Client: The target is an RWD domain-containing protein, possibly just one domain of it: MPWSVSQRKRLDVVEKGILESYFGDKITWNDPQGKTTVELKISTNSDNHYTLRIYLPSDYPNSCPELTVASPKELKRKDGTPMNGFASDADHTYGTKDGLIKICHFHQGKWTNEYTLYQVFMKGLLWLEAYESHRQTGKPISTYLREI

My starting antibody Fv is: VH: QVQLVQSGAEVKKPGSSVKVSCKASGGIFRLDKFGWVRQAPGQGLEWVGSVFPLVQKPNYARKFQGRVTITADKSSNIAYMELTSLRFEDTAVYYCARANPVDIDSDEKNSPGAFAVWGQGTTVTVSS VL: QSALTQPPSASGSPGQSVTISCTGTYNDVEDYNYISWYQQHAGKVPKLMIFEVSIRHSGVPDRFSGSKSGNTASLTVSGLQAEDEADYYCSSYNMFKIIFVFGGGTKLTVL

Computed backbone of the complex, before any changes:
């Protein structure tokens, strides 16, 4: 579905402006036809590199977008088991999209059109830091997110 | 837990500059937003500006644009506010404060619009 | 541009309820969903009480409540206690412009 006039203004003026201001050339927009994804290439404190991908719903900003870890395509728990296998509240994941882990970045009932893609990416970055803490300690990812 | 510890009090002459530091511990420094809020004697709270250390992108209140520089050093976990061309009316307590960029869980009491953690304040006195 | 107007003072007797208002302008304030309230006792640092209009920060008693109607946010303190005597500030955050604004503050006196 093509974006409406108000959706285009929101995306082209507001969202793009904020994301470019904060992330510069680390942001890539993929959309000629209204199935828009937005990617952020970023590193954690441990200097590990990831790509986060946001999938925009057709009624954005009214519905919460989906957030995935697009690279690496597989993330493993400390015990070596793949995280892509199951959704887990302890891991703050909602299963997969296109085989990629979906991060629980925002409780669906709390989303409003006042939230921005910047906040979605920032929740993803916080999740990645918690994931790396889990890799070191073996404690669930949820342990680290409440303190952040 | 996150804690913010600020540098000590400063006495400055008009026309000079001051640089206040804010050392953060706990949390993940590069992913937090740090704000600077001042309070002149007997007056209310006034937002000066903020910085997001991950991208080193400050935002300033219009009143301070051109006189303030807010920075963050990820290697030391210290945020800085430098105010130049000091005037008598810049005499105030300067607070650093932490706002999360996003709320992962609303029950964890984090919001991008709220300063949940405050430093102890740094008194800056501008006198001749 | 944006301004938040609070009454300069409010008072009540112990056990009563007091409501402090915070009214925005139509400039640069698009929505009050990122409204917070801070308490500051004399000589102390500010303390976050309420965020996102009505959510109590951890450890804040349930006698503190927040609400919004139109362009006015309200902080209500019920069951007023002597320790509630302090200055109270509202604030707003515009997520699109990355701007914070504080109200002028309200001195709450417990009679």
């Amino acid at each position: 579905m093509p974006w409406s006039v108000s959706q285009r203004k929101r995306l082209d003026v507001v969202e793009k402006g904020i994301l470019e201001s904060y992330f510069g050339d680390k942001i890539t927009w993929n959309d000629p036809q209204g199935k828009t994804t937005v990617e952020l290439k970023i590193s954690t404190n441990s200097d590990n590199h990831y790509t986060l991908r946001i999938y925009l719903p057709s009624d954005y900003p009214n519905s919460c977008p989906e957030l995935t870890v697009a690279s690496p395509k597989e993330l493993k728990r400390k015990d070596g088991t793949p995280m892509n296998g199951f959704a887990s509240d302890a891991d703050h994941t909602y299963g997969t999209k296109d085989g990629l882990i979906k991060i629980c970045h925002f409780h669906q009932g709390k989303w409003t059109n006042e939230y921005t893609l910047y906040q979605v990416f920032m929740k993803g970055l916080l999740w990645l830091e918690a994931y790396e803490s889990h890799r070191q300690t073996g404690k669930p990812i949820s342990t680290y997110l409440r303190e952040i | 837990q996150v804690q913010l510890v600020q540098s000590g009090a400063e006495v400055k002459k008009p026309g000079s500059s001051v640089k206040v530091s804010c050392k953060a511990s706990g949390g993940i420094f590069r992913l937090d937003k740090f704000g600077w809020v001042r309070q002149a004697p007997g007056q209310g709270l006034e937002w000066v500006g903020s910085v997001f250390p991950l991208v080193q992108k400050p935002n300033y209140a219009r009143k301070f644009q051109g006189r303030v520089t807010i920075t963050a050093d990820k290697s030391s976990n210290i945020a800085y506010m430098e105010l130049t061309s000091l005037r008598f009316e810049d005499t105030a307590v300067y607070y650093c404060a932490r706002a999360n960029p996003v709320d992962i869980d609303s029950d964890e009491k984090n919001s991008p619009g709220a300063f949940a953690v405050w430093g102890q304040g740094t008194t800056v006195t501008v006198s001749s | 541009q944006s301004a938040l107007t609070q009454p300069p003072s409010a008072s009540g007797s112990p056990g009563q309820s007091v409501t402090i208002s915070c009214t925005g302008t139509y400039n640069d304030v698009e929505d009050y969903n990122y409204i917070s309230w801070y308490q500051q006792h004399a000589g102390k640092v500010p303390k976050l009480m309420i965020f996102e209009v009505s959510i109590r920060h951890s450890g804040v008693p349930d006698r503190f409540s927040g609400s919004k109607s139109g362009n006015t946010a309200s902080l209500t303190v019920s069951g007023l206690q002597a320790e509630d005597e302090a200055d109270y500030y509202c604030s707003s955050y515009n997520m699109f412009k990355i701007i914070f604004v504080f109200g002028g503050g309200t001195k709450l006196t417990v009679l």

Consultant: All the structures and outcomes we discuss are model predictions, not laboratory measurements.

Client: Numbering each chain sequentially, is it true that heavy-chain L31V with light-chain M95S would leave binding unaffected?

Consultant: The starting design has no reliable pose to show what either residue touches. But no, predicted binding drops. The variant's placement is also uncertain, so contacts offer no explanation.

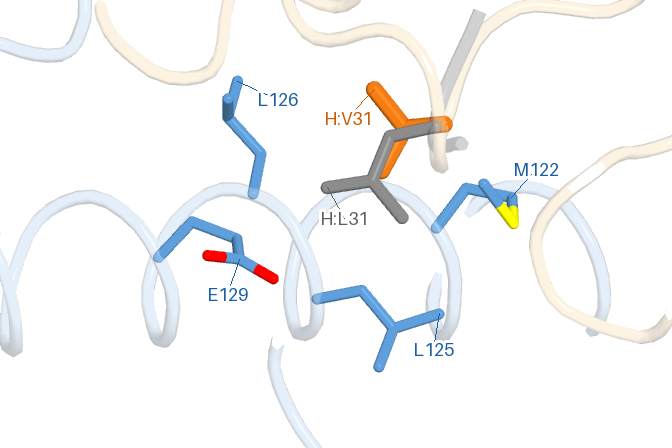
Heavy-chain L31V near target Met122, Leu125 and Leu126, with the old side chain gray, the new one orange and target residues blue. Dashes in these pictures mark polar contacts in a single prediction; the discussion ignores those that don't recur across predictions.

Client: I'm deciding whether to order heavy-chain K57Y, in CDR-H2. Does it bind better or worse than the baseline?

Consultant: Lys57's partners are likewise unknown. The prediction is worse, again without a trustworthy pose to interpret. We keep the starting design.

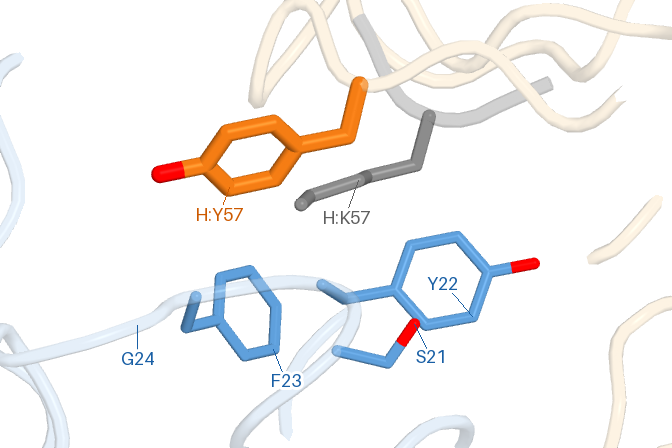
Heavy-chain K57Y near target Ser21, Tyr22 and Phe23.

Client: Briefly: heavy-chain I104Y, in CDR-H3, and binding?

Consultant: Ile104 cannot be placed on the target either. The substitution greatly improves predicted binding and becomes the baseline. A defined pose emerges, with Tyr104 against target His92, Lys123, Leu126, Trp127 and Leu145. It hydrogen-bonds to the target's Cys104 backbone, while its own backbone bonds to Lys123. A broad ring with a polar tip probably anchors the loop in this largely hydrophobic site.

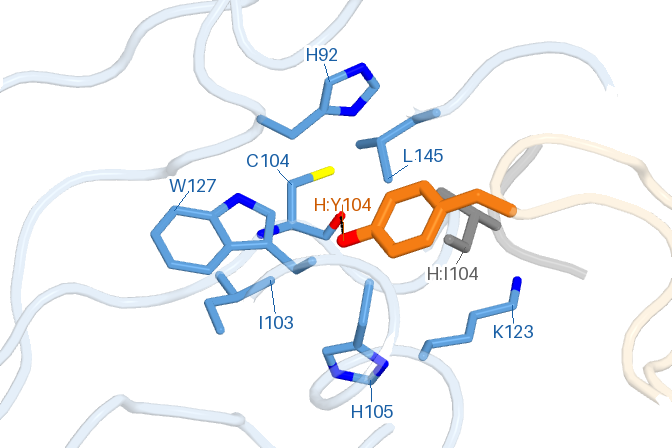
Heavy-chain I104Y with target His92, Cys104, Lys123, Trp127 and Leu145.

Client: Would heavy-chain Y104H with light-chain M95V leave binding unaffected? Besides that tyrosine, it replaces a CDR-L3 methionine touching target Ile18, Tyr22 and Tyr118.

Consultant: No, predicted binding falls sharply. His104 keeps the bond to target Cys104 but loses Trp127, and Val95 retains only Ile18. Heavy-chain Lys33 also loses its hydrogen bond to target Tyr118. Both smaller side chains plausibly cover less surface, though neither can be blamed alone.

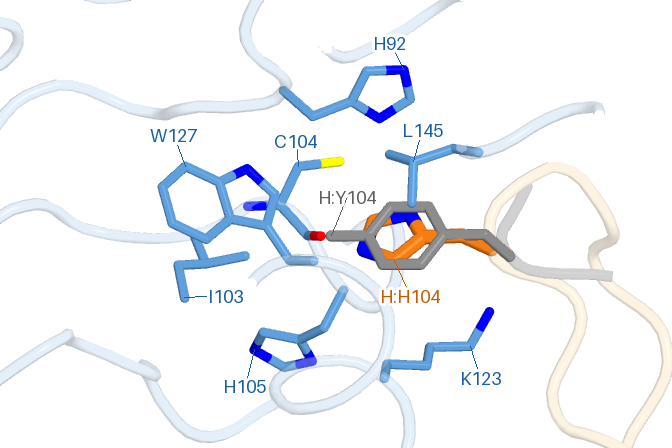
Heavy-chain Y104H with target His92, Cys104, Lys123 and Trp127.

Client: Is heavy-chain S111R better or worse than the baseline? That CDR-H3 serine has no consistent target contact.

Consultant: Better, by the prediction, so it joins Y104 in the baseline. Arg111 just grazes target Glu114, Tyr115 and Gln119. Its length and positive charge may help near the glutamate, but such light contact explains little.

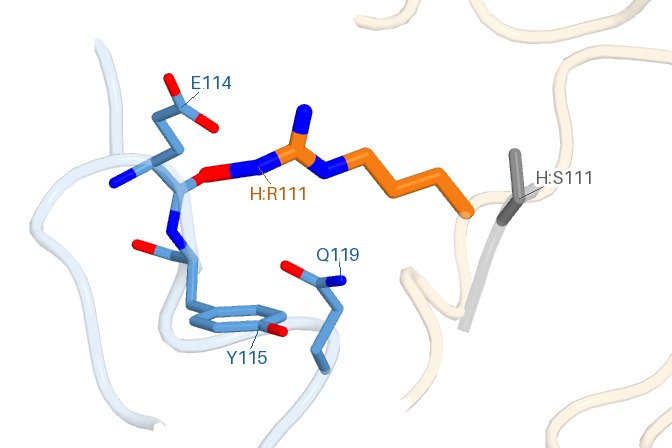
Heavy-chain S111R with target Glu114, Tyr115 and Gln119.

Client: And heavy-chain K109P, at another CDR-H3 residue without a lasting partner?

Consultant: It severely impairs predicted binding, even though Pro109 meets target Phe106, Tyr115 and Gln119. Proline restricts the backbone and lacks an amide hydrogen, so the loop may be forced into a less suitable shape.

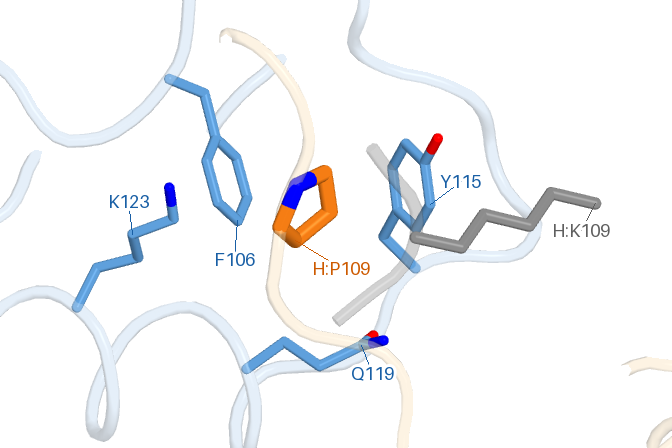
Heavy-chain K109P with target Phe106, Tyr115 and Gln119, the old binder laid onto the new pose.

Client: Would heavy-chain K109P together with light-chain E30V leave binding unchanged? Glu30, in CDR-L1, has no stable contact either.

Consultant: No, binding is expected to drop below the baseline, though less steeply. Pro109 touches target Phe106 and Tyr115, while Val30 finds no regular partner. The proline remains the likely problem, and the contacts don't explain the milder loss.

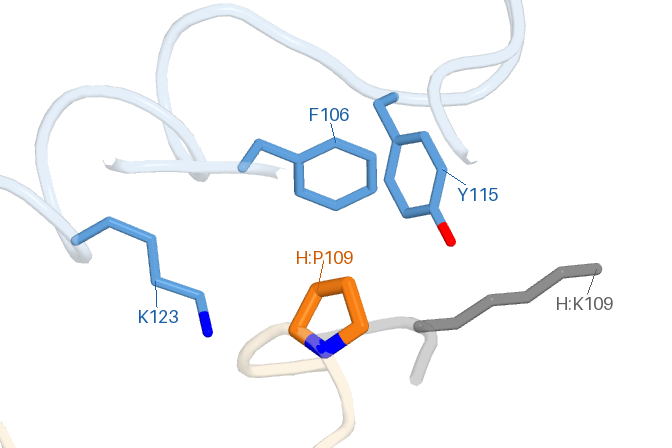
Heavy-chain K109P with target Phe106 and Tyr115, the old binder laid onto the new pose.

Client: Should I order heavy-chain L54M? The CDR-H2 leucine rests against target Phe23.

Consultant: Its modelled binding is much worse. Met54 keeps Phe23 and adds target Ile42 and Leu125, so the contacts don't account for this. Perhaps branched leucine fits better than longer, more flexible methionine.

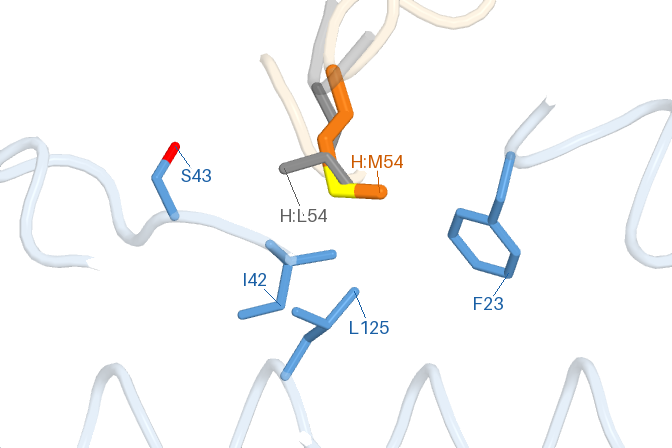
Heavy-chain L54M with target Phe23, Ile42 and Leu125.

Client: Briefly: heavy-chain L31R? In the baseline, that CDR-H1 leucine lies against target Met122, Leu125 and Leu126.

Consultant: It badly weakens predicted binding. Arg31 retains only Leu126, and neighboring heavy-chain Arg30 loses its bond to the target's Ser43 backbone. A new salt bridge from heavy-chain Asp105 to target Arg146 doesn't compensate. This greasy patch probably tolerates charge poorly.

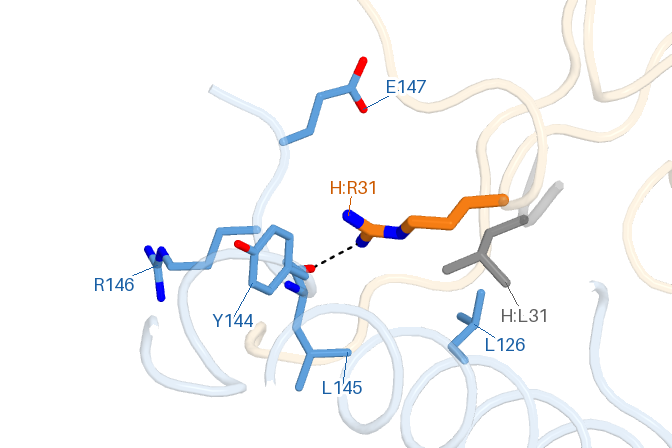
Heavy-chain L31R with target Leu126 and Arg146, the old binder laid onto the new pose.

Client: Is it true that heavy-chain P112A with light-chain I98L makes no difference? Pro112 contacts target Tyr118, and Ile98 contacts target Ser21 and Tyr22.

Consultant: No, computed binding drops. Leu98 keeps both partners, but Ala112 only brushes Tyr22 and Tyr118, and heavy-chain Lys33 loses its contacts with those tyrosines. Removing proline's ring may loosen this cluster, although the round doesn't separate the two substitutions.

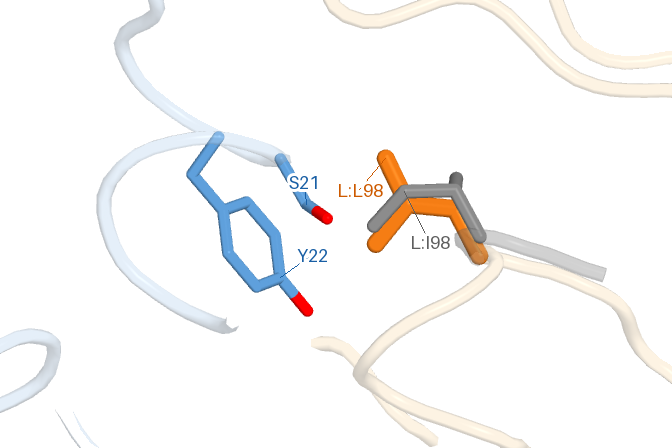
Light-chain I98L with target Ser21 and Tyr22.

Client: Is heavy-chain R30H better or worse? Arg30 hydrogen-bonds to the target's Ser43 backbone and Asn45, and leans on Thr44.

Consultant: Neither; predicted binding is about the same, so we keep arginine. His30 still touches Asn45 and now hydrogen-bonds to target Glu129. One set of polar contacts seems to replace another.

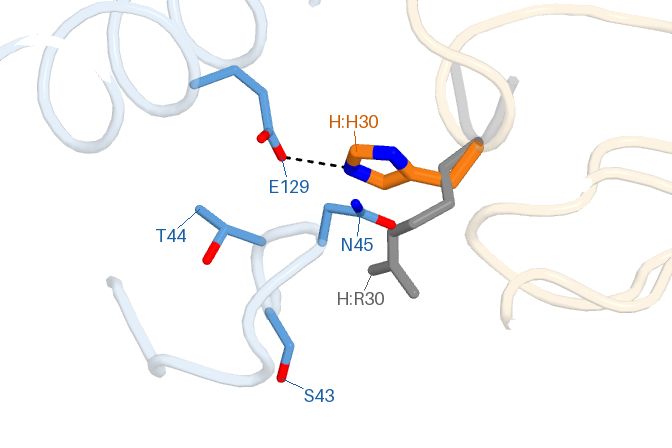
Heavy-chain R30H with target Ser43, Thr44, Asn45 and Glu129.

Client: What about heavy-chain F52Y, where the CDR-H2 phenylalanine sits against target Tyr22 and Phe23?

Consultant: It strongly impairs modelled binding. Tyr52 trades Phe23 for target Met122, and the bond from heavy-chain Lys33 to target Tyr118 disappears. The added hydroxyl may crowd a snug, nonpolar spot and shift the ring.

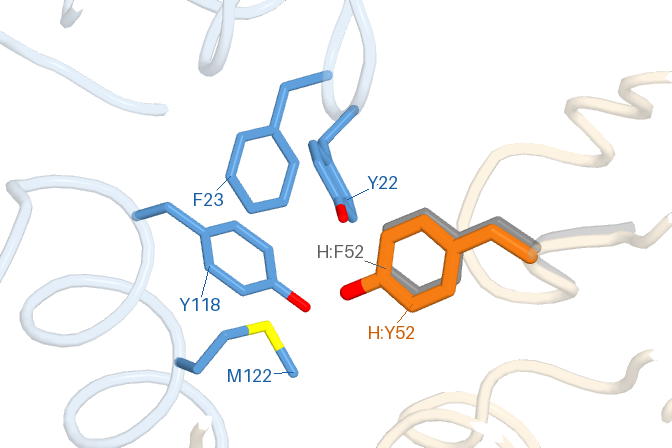
Heavy-chain F52Y with target Tyr22, Phe23, Tyr118 and Met122.

Client: Would heavy-chain K57Q leave binding unaffected? Lys57 now hydrogen-bonds to the target's Ser21 backbone.

Consultant: No, binding is predicted to fall. Gln57 hardly reaches Ser21, and heavy-chain Pro112 loses target Tyr118. Lysine's long, charged side chain may suit that backbone carbonyl. Tyrosine also fared worse here, though without a dependable pose.

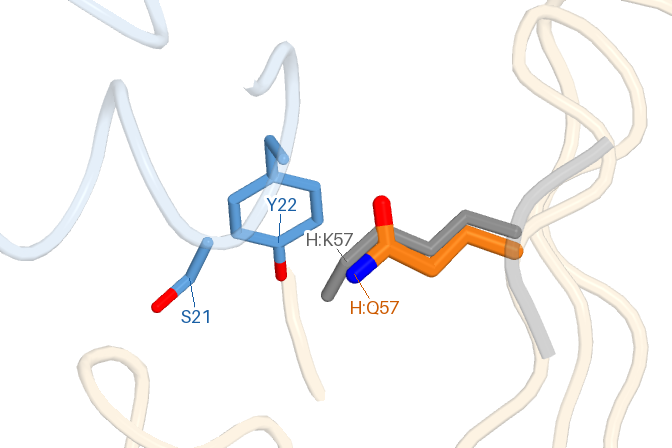
Heavy-chain K57Q with target Ser21 and Tyr22.

Client: I'm considering heavy-chain R111W with light-chain I98V. Arg111 skims target Glu114, Tyr115 and Gln119, while Ile98 touches target Ser21 and Tyr22. Better or worse?

Consultant: Predicted binding is better, and both substitutions are kept. Trp111 spreads across target Ile18, Tyr22, Thr116, Tyr118 and Gln119, while Val98 holds the same partners. Light-chain Met95 stops packing against the two tyrosines, and heavy-chain Ser106 and Asp107 gain backbone bonds to target Lys123 and Tyr115, respectively. The large indole plausibly suits this aromatic surface, but neither substitution is tested alone.

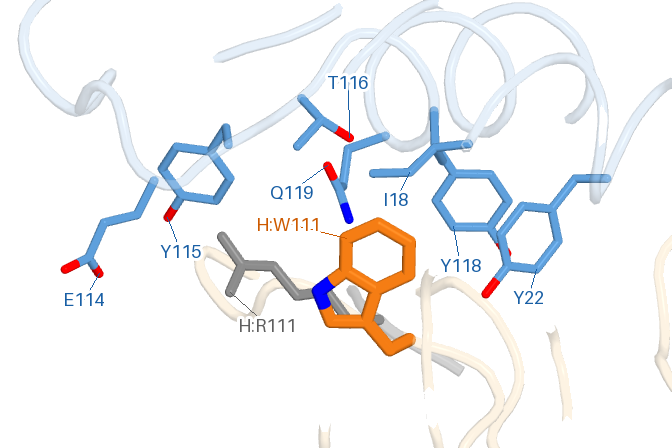
Heavy-chain R111W with target Ile18, Tyr22, Thr116, Tyr118 and Gln119.

Client: Which design is best overall?

Consultant: That one, with heavy-chain I104Y and S111W and light-chain I98V relative to the start. Its predicted binding is far better, and its interface is confidently modelled: VH: QVQLVQSGAEVKKPGSSVKVSCKASGGIFRLDKFGWVRQAPGQGLEWVGSVFPLVQKPNYARKFQGRVTITADKSSNIAYMELTSLRFEDTAVYYCARANPVDYDSDEKNWPGAFAVWGQGTTVTVSS VL: QSALTQPPSASGSPGQSVTISCTGTYNDVEDYNYISWYQQHAGKVPKLMIFEVSIRHSGVPDRFSGSKSGNTASLTVSGLQAEDEADYYCSSYNMFKVIFVFGGGTKLTVL

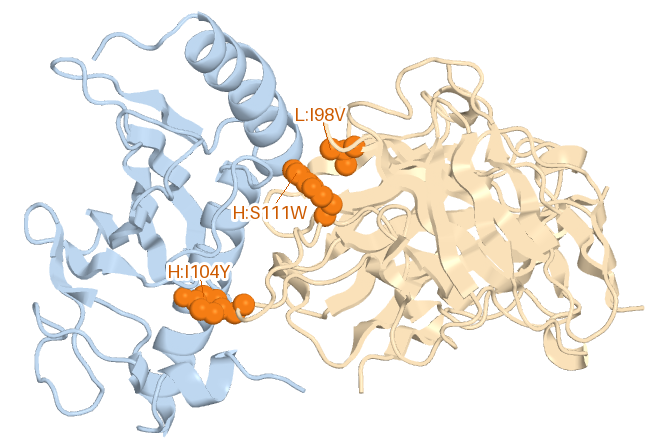
The whole final complex, target pale blue and binder pale orange, with side chains that differ from the start as orange spheres.

Client: So what does this target want from a binder?

Consultant: The predictions favor aromatic anchors in CDR-H3. Heavy-chain Tyr104, the clearest gain, fills the site by target Trp127 and bonds to the Cys104 backbone. Heavy-chain Trp111 and Pro112 cover target Tyr22 and Tyr118, with light-chain Phe96 and Val98 along the same Tyr22 helix.

They also favor well-fitted nonpolar heavy-chain residues: Leu31 on target Leu125 and Leu126, and Phe52 and Leu54 on target Phe23. Among polar heavy-chain positions, 57 prefers lysine, 30 accepts arginine or histidine, and Asp107 and Lys109 form salt bridges with target Lys110 and Glu114.

In the heavy chain, they argue against arginine at 31, a hydroxyl at 52, methionine at 54 and proline at 109. The last two add contacts yet lower predicted binding, so touching more of the target is not enough.